User: What is the target?

Reply: It is HxsD, a His-Xaa-Ser system protein from Vibrio, possibly just one domain of it.

User: The binder is a nanobody, numbered sequentially along its chain rather than by an antibody scheme.
Target: MDVNTSPLSFDAKIYSKDALLKASYDLAKYAVFSISMKGSDLLVSIELSSPSTNYHQLCNEFRTVVNDHELRLTIDQQTRAIKETIISAALSEAGVE
Starting nanobody: QVQLQESGGGLVQAGGSLRLSCAASGSIDDFYRVGWYRQAPGKQRELVAVITGAGIDYADSVKGRFTISRDNAKNTVYLQMDSLRPEDTAVYYCNARDFDGGPREYWGQGTQVTVSS

The predicted pose of the binder on its target:
């Protein structure tokens, strides 16, 4: 049991995969993030890119960045779903507007 | 410690343009997130534009009118603001985040943008 590499858990009824994915890209220079689902939870496994990186502080920063993206999802009702769909689609297929 | 210094604010008529600059005292390549926020009197600070690993994102109210960019050689982030409206009137703040052994966030002092009709 490697307690320092335990996945972070996010309630899928509250958090979106899009916000987790965006946070993973934002912090990609510090770690590799792997997103999976277990029941009603989204799990994020974090593999640090450097042994000098503080795991708990990175986990906290990841939660902060996830919340930043979720807040933007809820600021503008007209563009909430469209914005996340456009960003997610742009990462996988360009030109979806 | 990294310092951020904004410039380029001022008074401009509606429909006009301004270009804001944010000079960093260190390399902007070290930031995982750089962007611009604004705060109008009596309102909460809001994100205007950001560059991250996920790409570039804009507030809906400025899409198509504002363009964020950066020049890594000059360690400077820009906000080109076109087709300005009175509701763009605010103090604009440069913001950056890095993670060097721990989380760090930097703010500039702000630059006033005033758009008159």
Where is the site?

Reply: It lies mostly on helices, where target Y30, L27, L58 and V65 offer nonpolar surface among charged residues such as K22, D26, K29, E61, D68 and R72. All structures and binding effects here are computed, not observed. Each mutant is compared with the template, the best design so far.

User: What do the nanobody mutations F31->Q and P103->N do?

Reply: F31 only grazes target K29, while P103 in CDR3 rests against target Q57. Predicted binding is greatly reduced, and no reliable pose emerges. Losing an aromatic ring or proline's rigidity may unsettle the loops, but neither mutation is isolated.

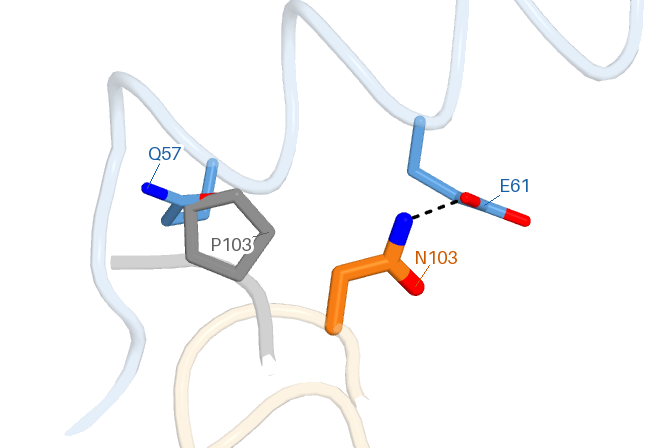
P103->N is shown near target Q57 and E61, with the old side chain gray, the new one orange and target residues blue. Each close-up shows one of several predicted models, with close polar atoms joined by dashes; the discussion ignores those that don't recur across predictions.

User: And A54->S with D100->T?

Reply: A54 in CDR2 lies against target K22, and D100 in CDR3 has no stable contact. The pair is predicted to be helpful and becomes the template. S54 keeps K22 and adds side-chain and backbone hydrogen bonds to target D26, while T100 packs on target Y30. Nearby, binder D98 bonds to Y30 and binder R104 pairs with target E61, though F99's backbone bond and P103's contact go. Either new side chain could be responsible.

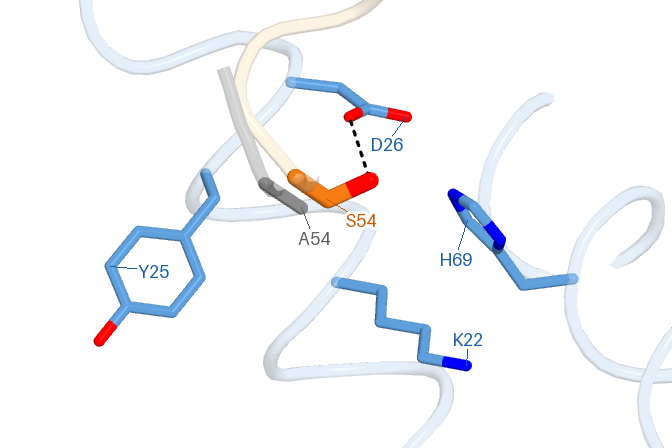
A54->S is shown with target K22, Y25, D26 and H69.

User: What about F99->Y with R104->N?

Reply: F99 nestles among target Y30, T53, Q57, L58 and E61, and R104 forms a salt bridge with E61. The mutations are predicted to be very damaging, leaving no dependable pose. A hydroxyl in a partly nonpolar pocket, the lost charge, or both could explain it.

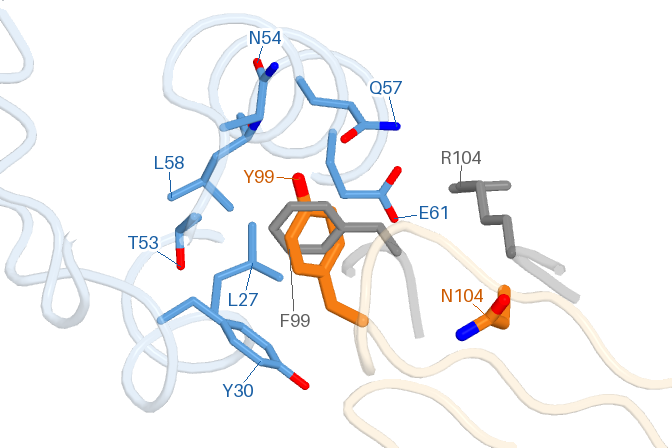
F99->Y and R104->N are shown near target Y30, L58 and E61.

User: How does Y32->K fare?

Reply: Y32 in CDR1 touches target L27, Y30, E61 and V65, and hydrogen-bonds to E61. Predicted binding is sharply reduced, with no settled placement. Lysine could pair with E61, but probably cannot replace the ring's broad packing.

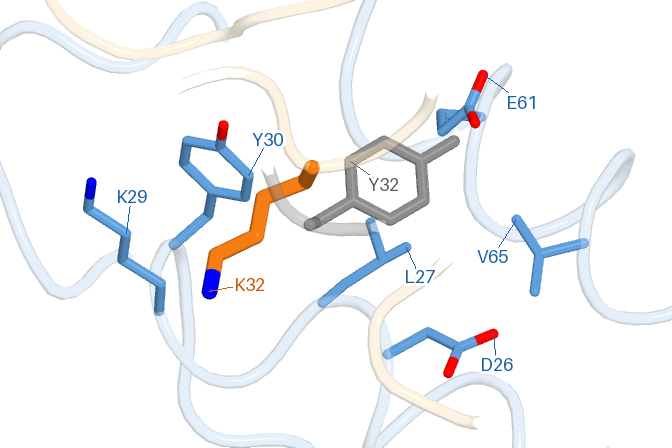
Y32->K is shown among target L27, Y30, E61 and V65.

User: And R97->G?

Reply: R97 in CDR3 makes a salt bridge to target D68. Glycine is predicted to be very harmful, and the pose becomes uncertain. It removes a positive charge facing an acidic surface and may also loosen the loop's base.

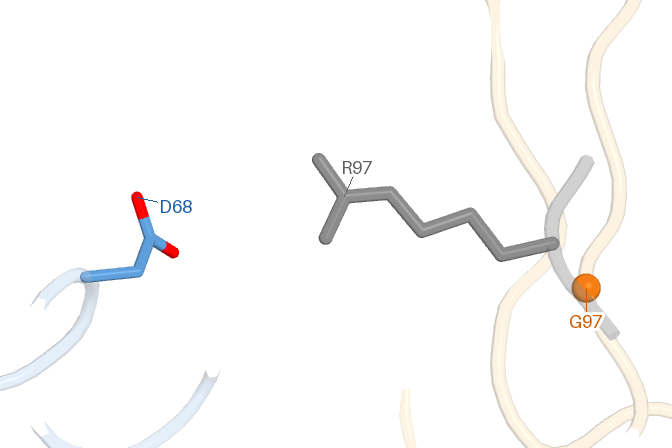
R97->G is shown beside target D68.

User: What happens with S54->A and T100->E?

Reply: S54 touches target K22 and bonds to D26, and T100 lies on target Y30. Predicted binding is reduced. A54 keeps K22 and the backbone bond but loses the side-chain bond, E100 hardly reaches Y30, and the D98 and R104 contacts vanish. This roughly reverses the earlier gain, again without separating the positions.

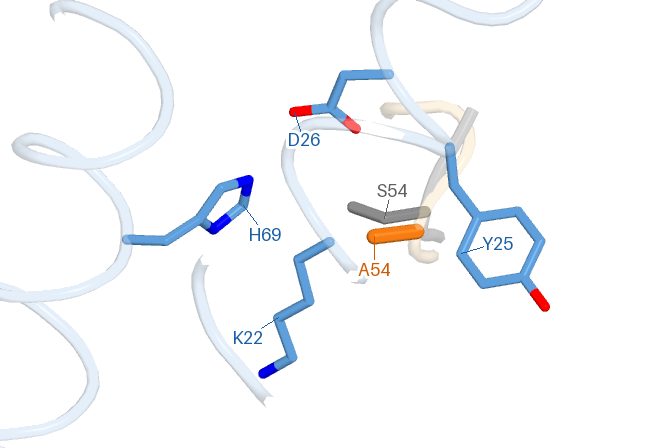
S54->A is shown with target K22, Y25, D26 and H69.

User: How about R97->Y with T100->Y?

Reply: R97 pairs with target D68, and T100 contacts target Y30. The mutant is predicted to be severely damaging and has no convincing pose. Two bulky rings may crowd CDR3, and the positive charge is gone too.

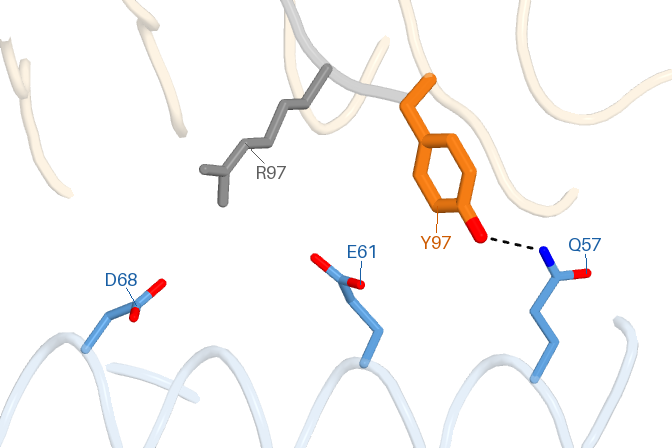
R97->Y is shown near target Q57, E61 and D68.

User: And D30->Y with Y32->G?

Reply: Binder D30 bonds through its backbone to target K29, while Y32 covers the patch around target L27 and V65. Predicted binding is greatly reduced, without a trustworthy pose. Losing the Y32 ring seems a likely cause, given the lysine mutant, though Y at 30 may contribute.

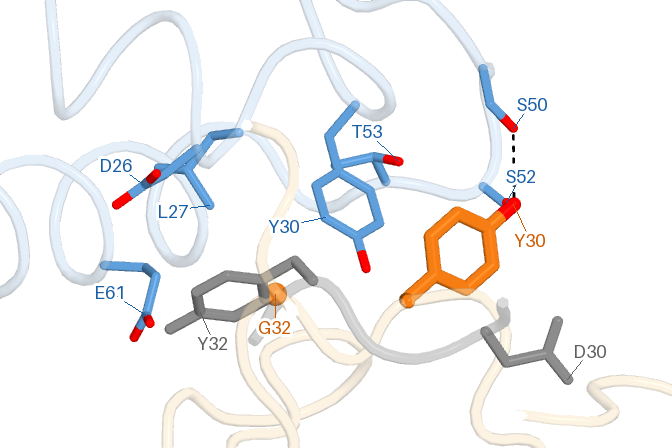
D30->Y and Y32->G are shown near target L27, Y30 and E61.

User: What does F99->Y do alongside R104->I?

Reply: F99 sits by target Y30 and L58, and R104 pairs with target E61. This combination is predicted to be very harmful, with no clear placement. Both mutants carrying Y99 also lose R104, so tyrosine cannot be singled out.

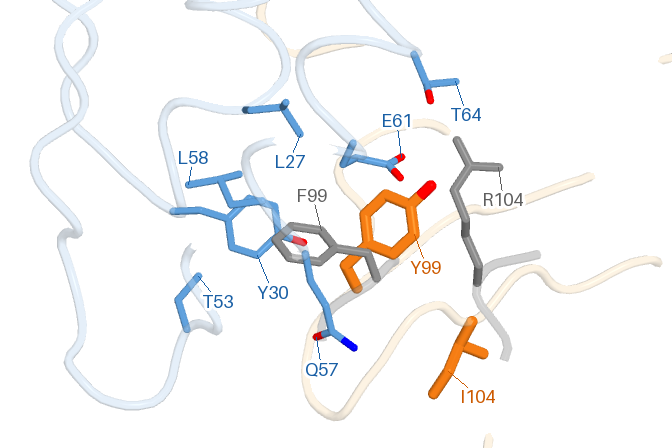
F99->Y and R104->I are overlaid on the template's pose near target Y30, L58 and E61.

User: And Y32->L with F99->M?

Reply: Both rings lie against target Y30 and E61. Predicted binding is much reduced, and no firm pose appears. The replacements are hydrophobic, so shape or Y32's hydrogen bond probably matters beyond greasiness.

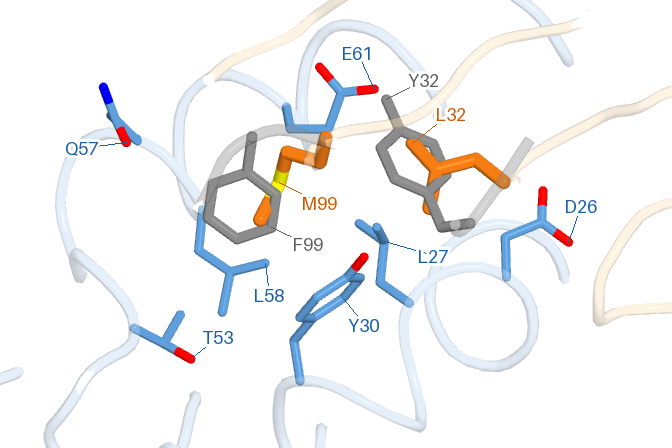
Y32->L and F99->M are shown near target L27, Y30, L58 and E61.

User: What about A59->S?

Reply: A59 in CDR2 has no lasting target contact. Serine is predicted to be harmless but brings no clear gain, so the template stays. It merely brushes target R72, apparently too peripheral to matter.

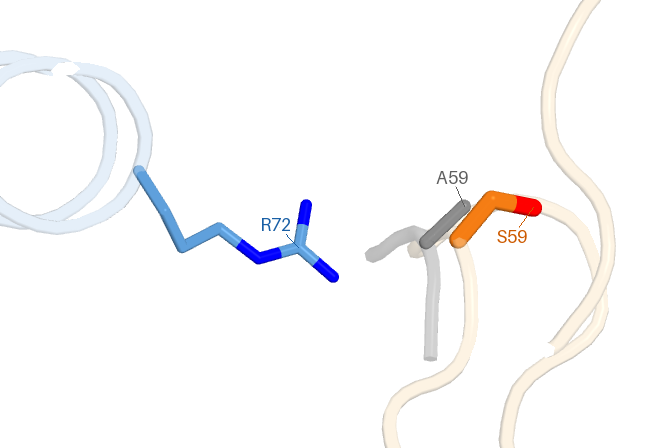
A59->S is shown beside target R72.

User: And S54->N?

Reply: S54 rests on target K22 and hydrogen-bonds to D26. Predicted binding is reduced, and the pose is uncertain. Asparagine can also donate hydrogen bonds, but its larger amide may not fit where serine does.

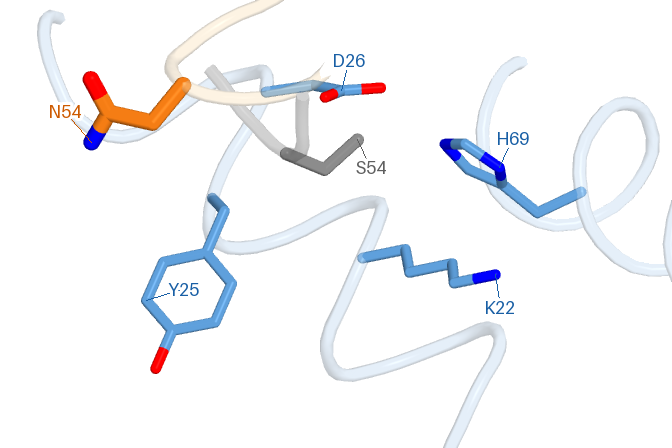
S54->N is overlaid on the template's pose near target K22 and D26.

User: How does F99->I fare?

Reply: F99 contacts target Y30, T53, Q57, L58 and E61. Isoleucine is predicted to be advantageous and joins the template. It keeps all those contacts except T53 and makes a backbone hydrogen bond to Y30, although binder R97 loses its bridge to target D68. A compact, branched side chain may let the backbone settle closer.

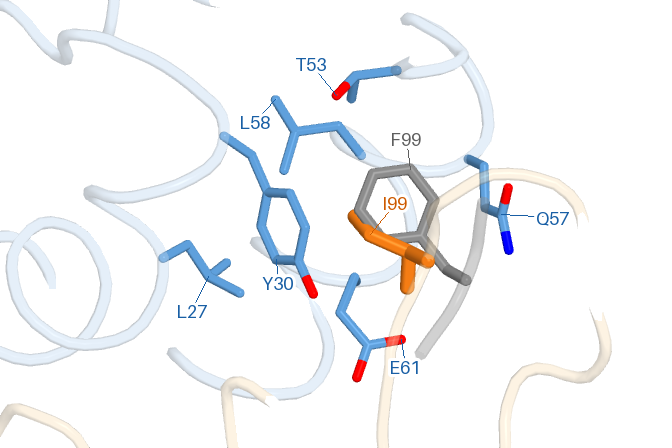
F99->I is shown among target Y30, T53, Q57, L58 and E61.

User: What about D30->E with T52->R?

Reply: D30's backbone bonds to target K29, while T52 in CDR2 packs on and bonds to target D26. Predicted binding is improved, and both mutations are carried forward. E30 keeps the backbone bond, and R52 forms salt bridges with target D26 and D68, despite nearing the positive R72. Binder R97 replaces R104 as the partner of target E61, G101 bonds backbone to backbone with target S52, and P103 takes over Q57 from I99. Arginine reaching two acids is a plausible source of the gain.

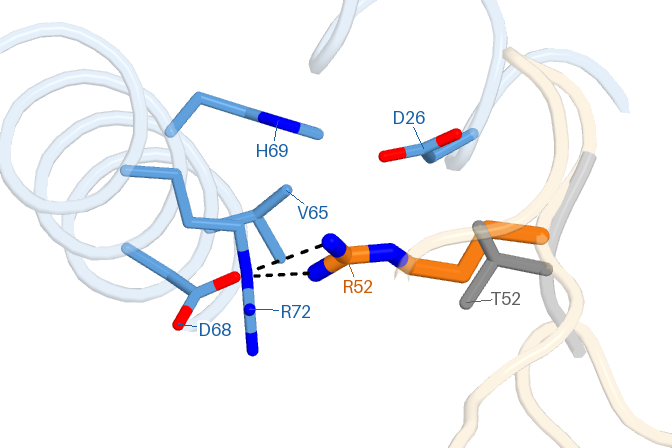
T52->R is shown with target D26, V65, D68, H69 and R72.

User: And E30->D with V34->M?

Reply: E30 holds target K29 through its backbone, and V34 in CDR1 makes no steady contact. Predicted binding is essentially unchanged, so the template stands. D30 keeps the bond and M34 stays out of contact, while R52 trades target D68 for H69 and R97 picks up D68. This suggests that the earlier gain owes more to R52 than to E30.

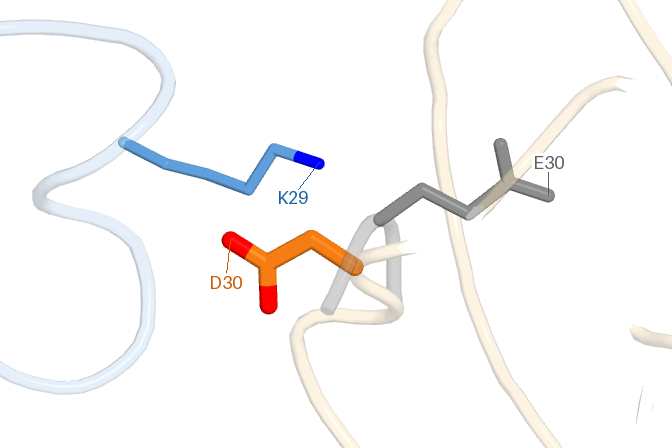
E30->D is shown beside target K29.

User: What about V34->M with D98->T?

Reply: V34 is away from the target, and D98 hydrogen-bonds to target Y30. The pair is predicted to be tolerated, without displacing the template. T98 preserves that bond, so a negative charge seems unnecessary there. CDR1 contacts shift around K29, and R52 loses D68.

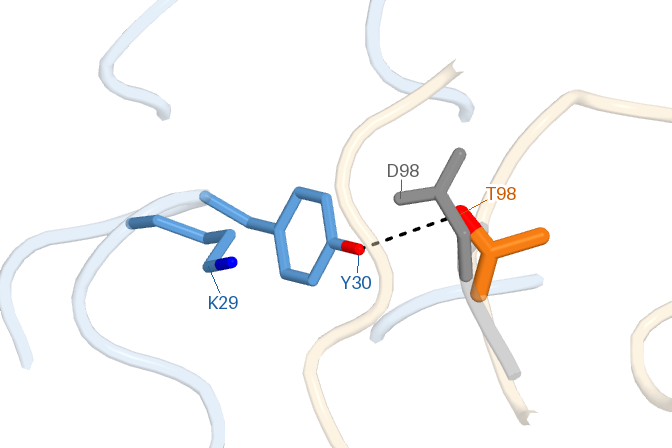
D98->T is shown with target K29 and Y30.

User: And R97->K with I99->K?

Reply: R97 now pairs with target E61, and I99 packs on target Y30, L58 and E61. Predicted binding is drastically reduced, with no reliable pose. Burying a charge at 99 is probably costly, though lysine may also be a poor substitute at 97.

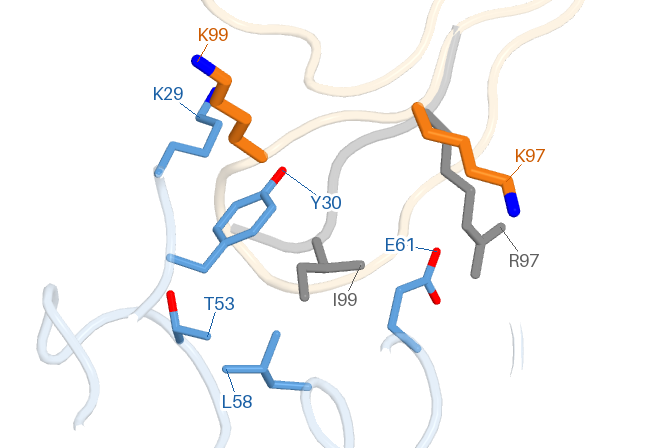
R97->K and I99->K are overlaid on the template's pose near target Y30, L58 and E61.

User: How about I99->V with G101->I?

Reply: I99 sits against target Y30, L58 and E61, and G101 shares a backbone bond with target S52. The mutations are predicted to be harmful. V99 retains isoleucine's contacts, whereas I101 loses the S52 bond and only skims target N54 and Q57. Glycine's flexibility may be needed, though valine's smaller size could also count.

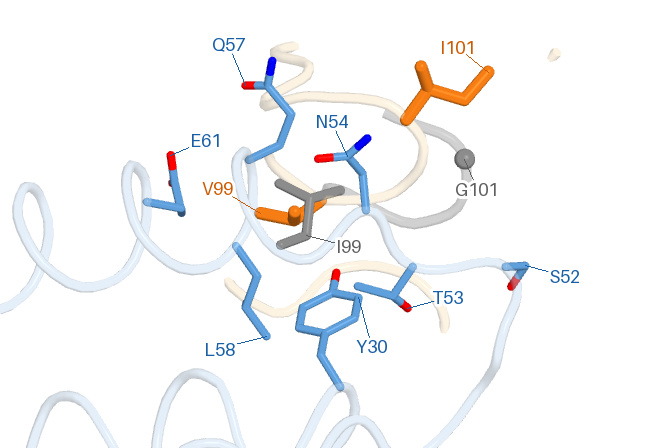
I99->V and G101->I are shown near target Y30, S52, N54, Q57 and L58.

User: Which design is best overall?

Reply: It is the template carrying D30->E, T52->R, A54->S, F99->I and D100->T. Its predicted binding is greatly improved over the start, with moderate confidence in the modelled interface.
Final nanobody: QVQLQESGGGLVQAGGSLRLSCAASGSIDEFYRVGWYRQAPGKQRELVAVIRGSGIDYADSVKGRFTISRDNAKNTVYLQMDSLRPEDTAVYYCNARDITGGPREYWGQGTQVTVSS

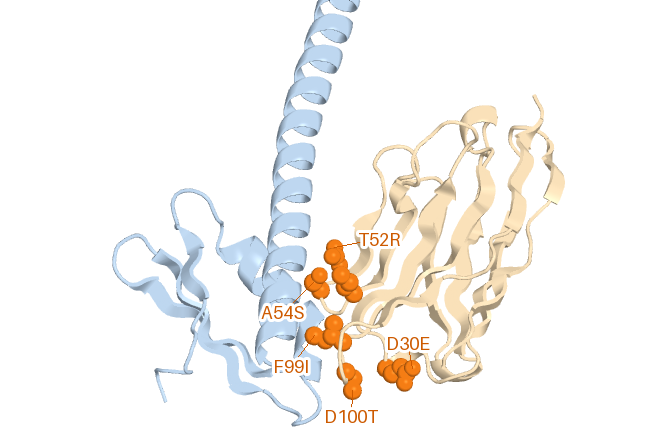
The final complex shows the target in pale blue and the nanobody in pale orange, with mutated side chains as orange spheres.

User: So what does this target want from a binder?

Reply: The predictions favor two anchors around target Y30: tyrosine at binder 32, covering L27 and V65 and bonding to E61, and a branched hydrophobic residue at 99, ideally isoleucine, against L58. Around them, they favor arginines at 52 and 97 facing the acidic D26, D68 and E61, and a small hydroxyl at 54 for D26. Threonine at 100 and glycine at 101 are worth keeping, though neither is tested alone. Positions 34, 59 and 98 accept the substitutions tried, and 30 takes either acid. The predictions argue against replacing Y32 or R97, enlarging 54, and combinations that put a charge at 99 or bulk at 100 or 101.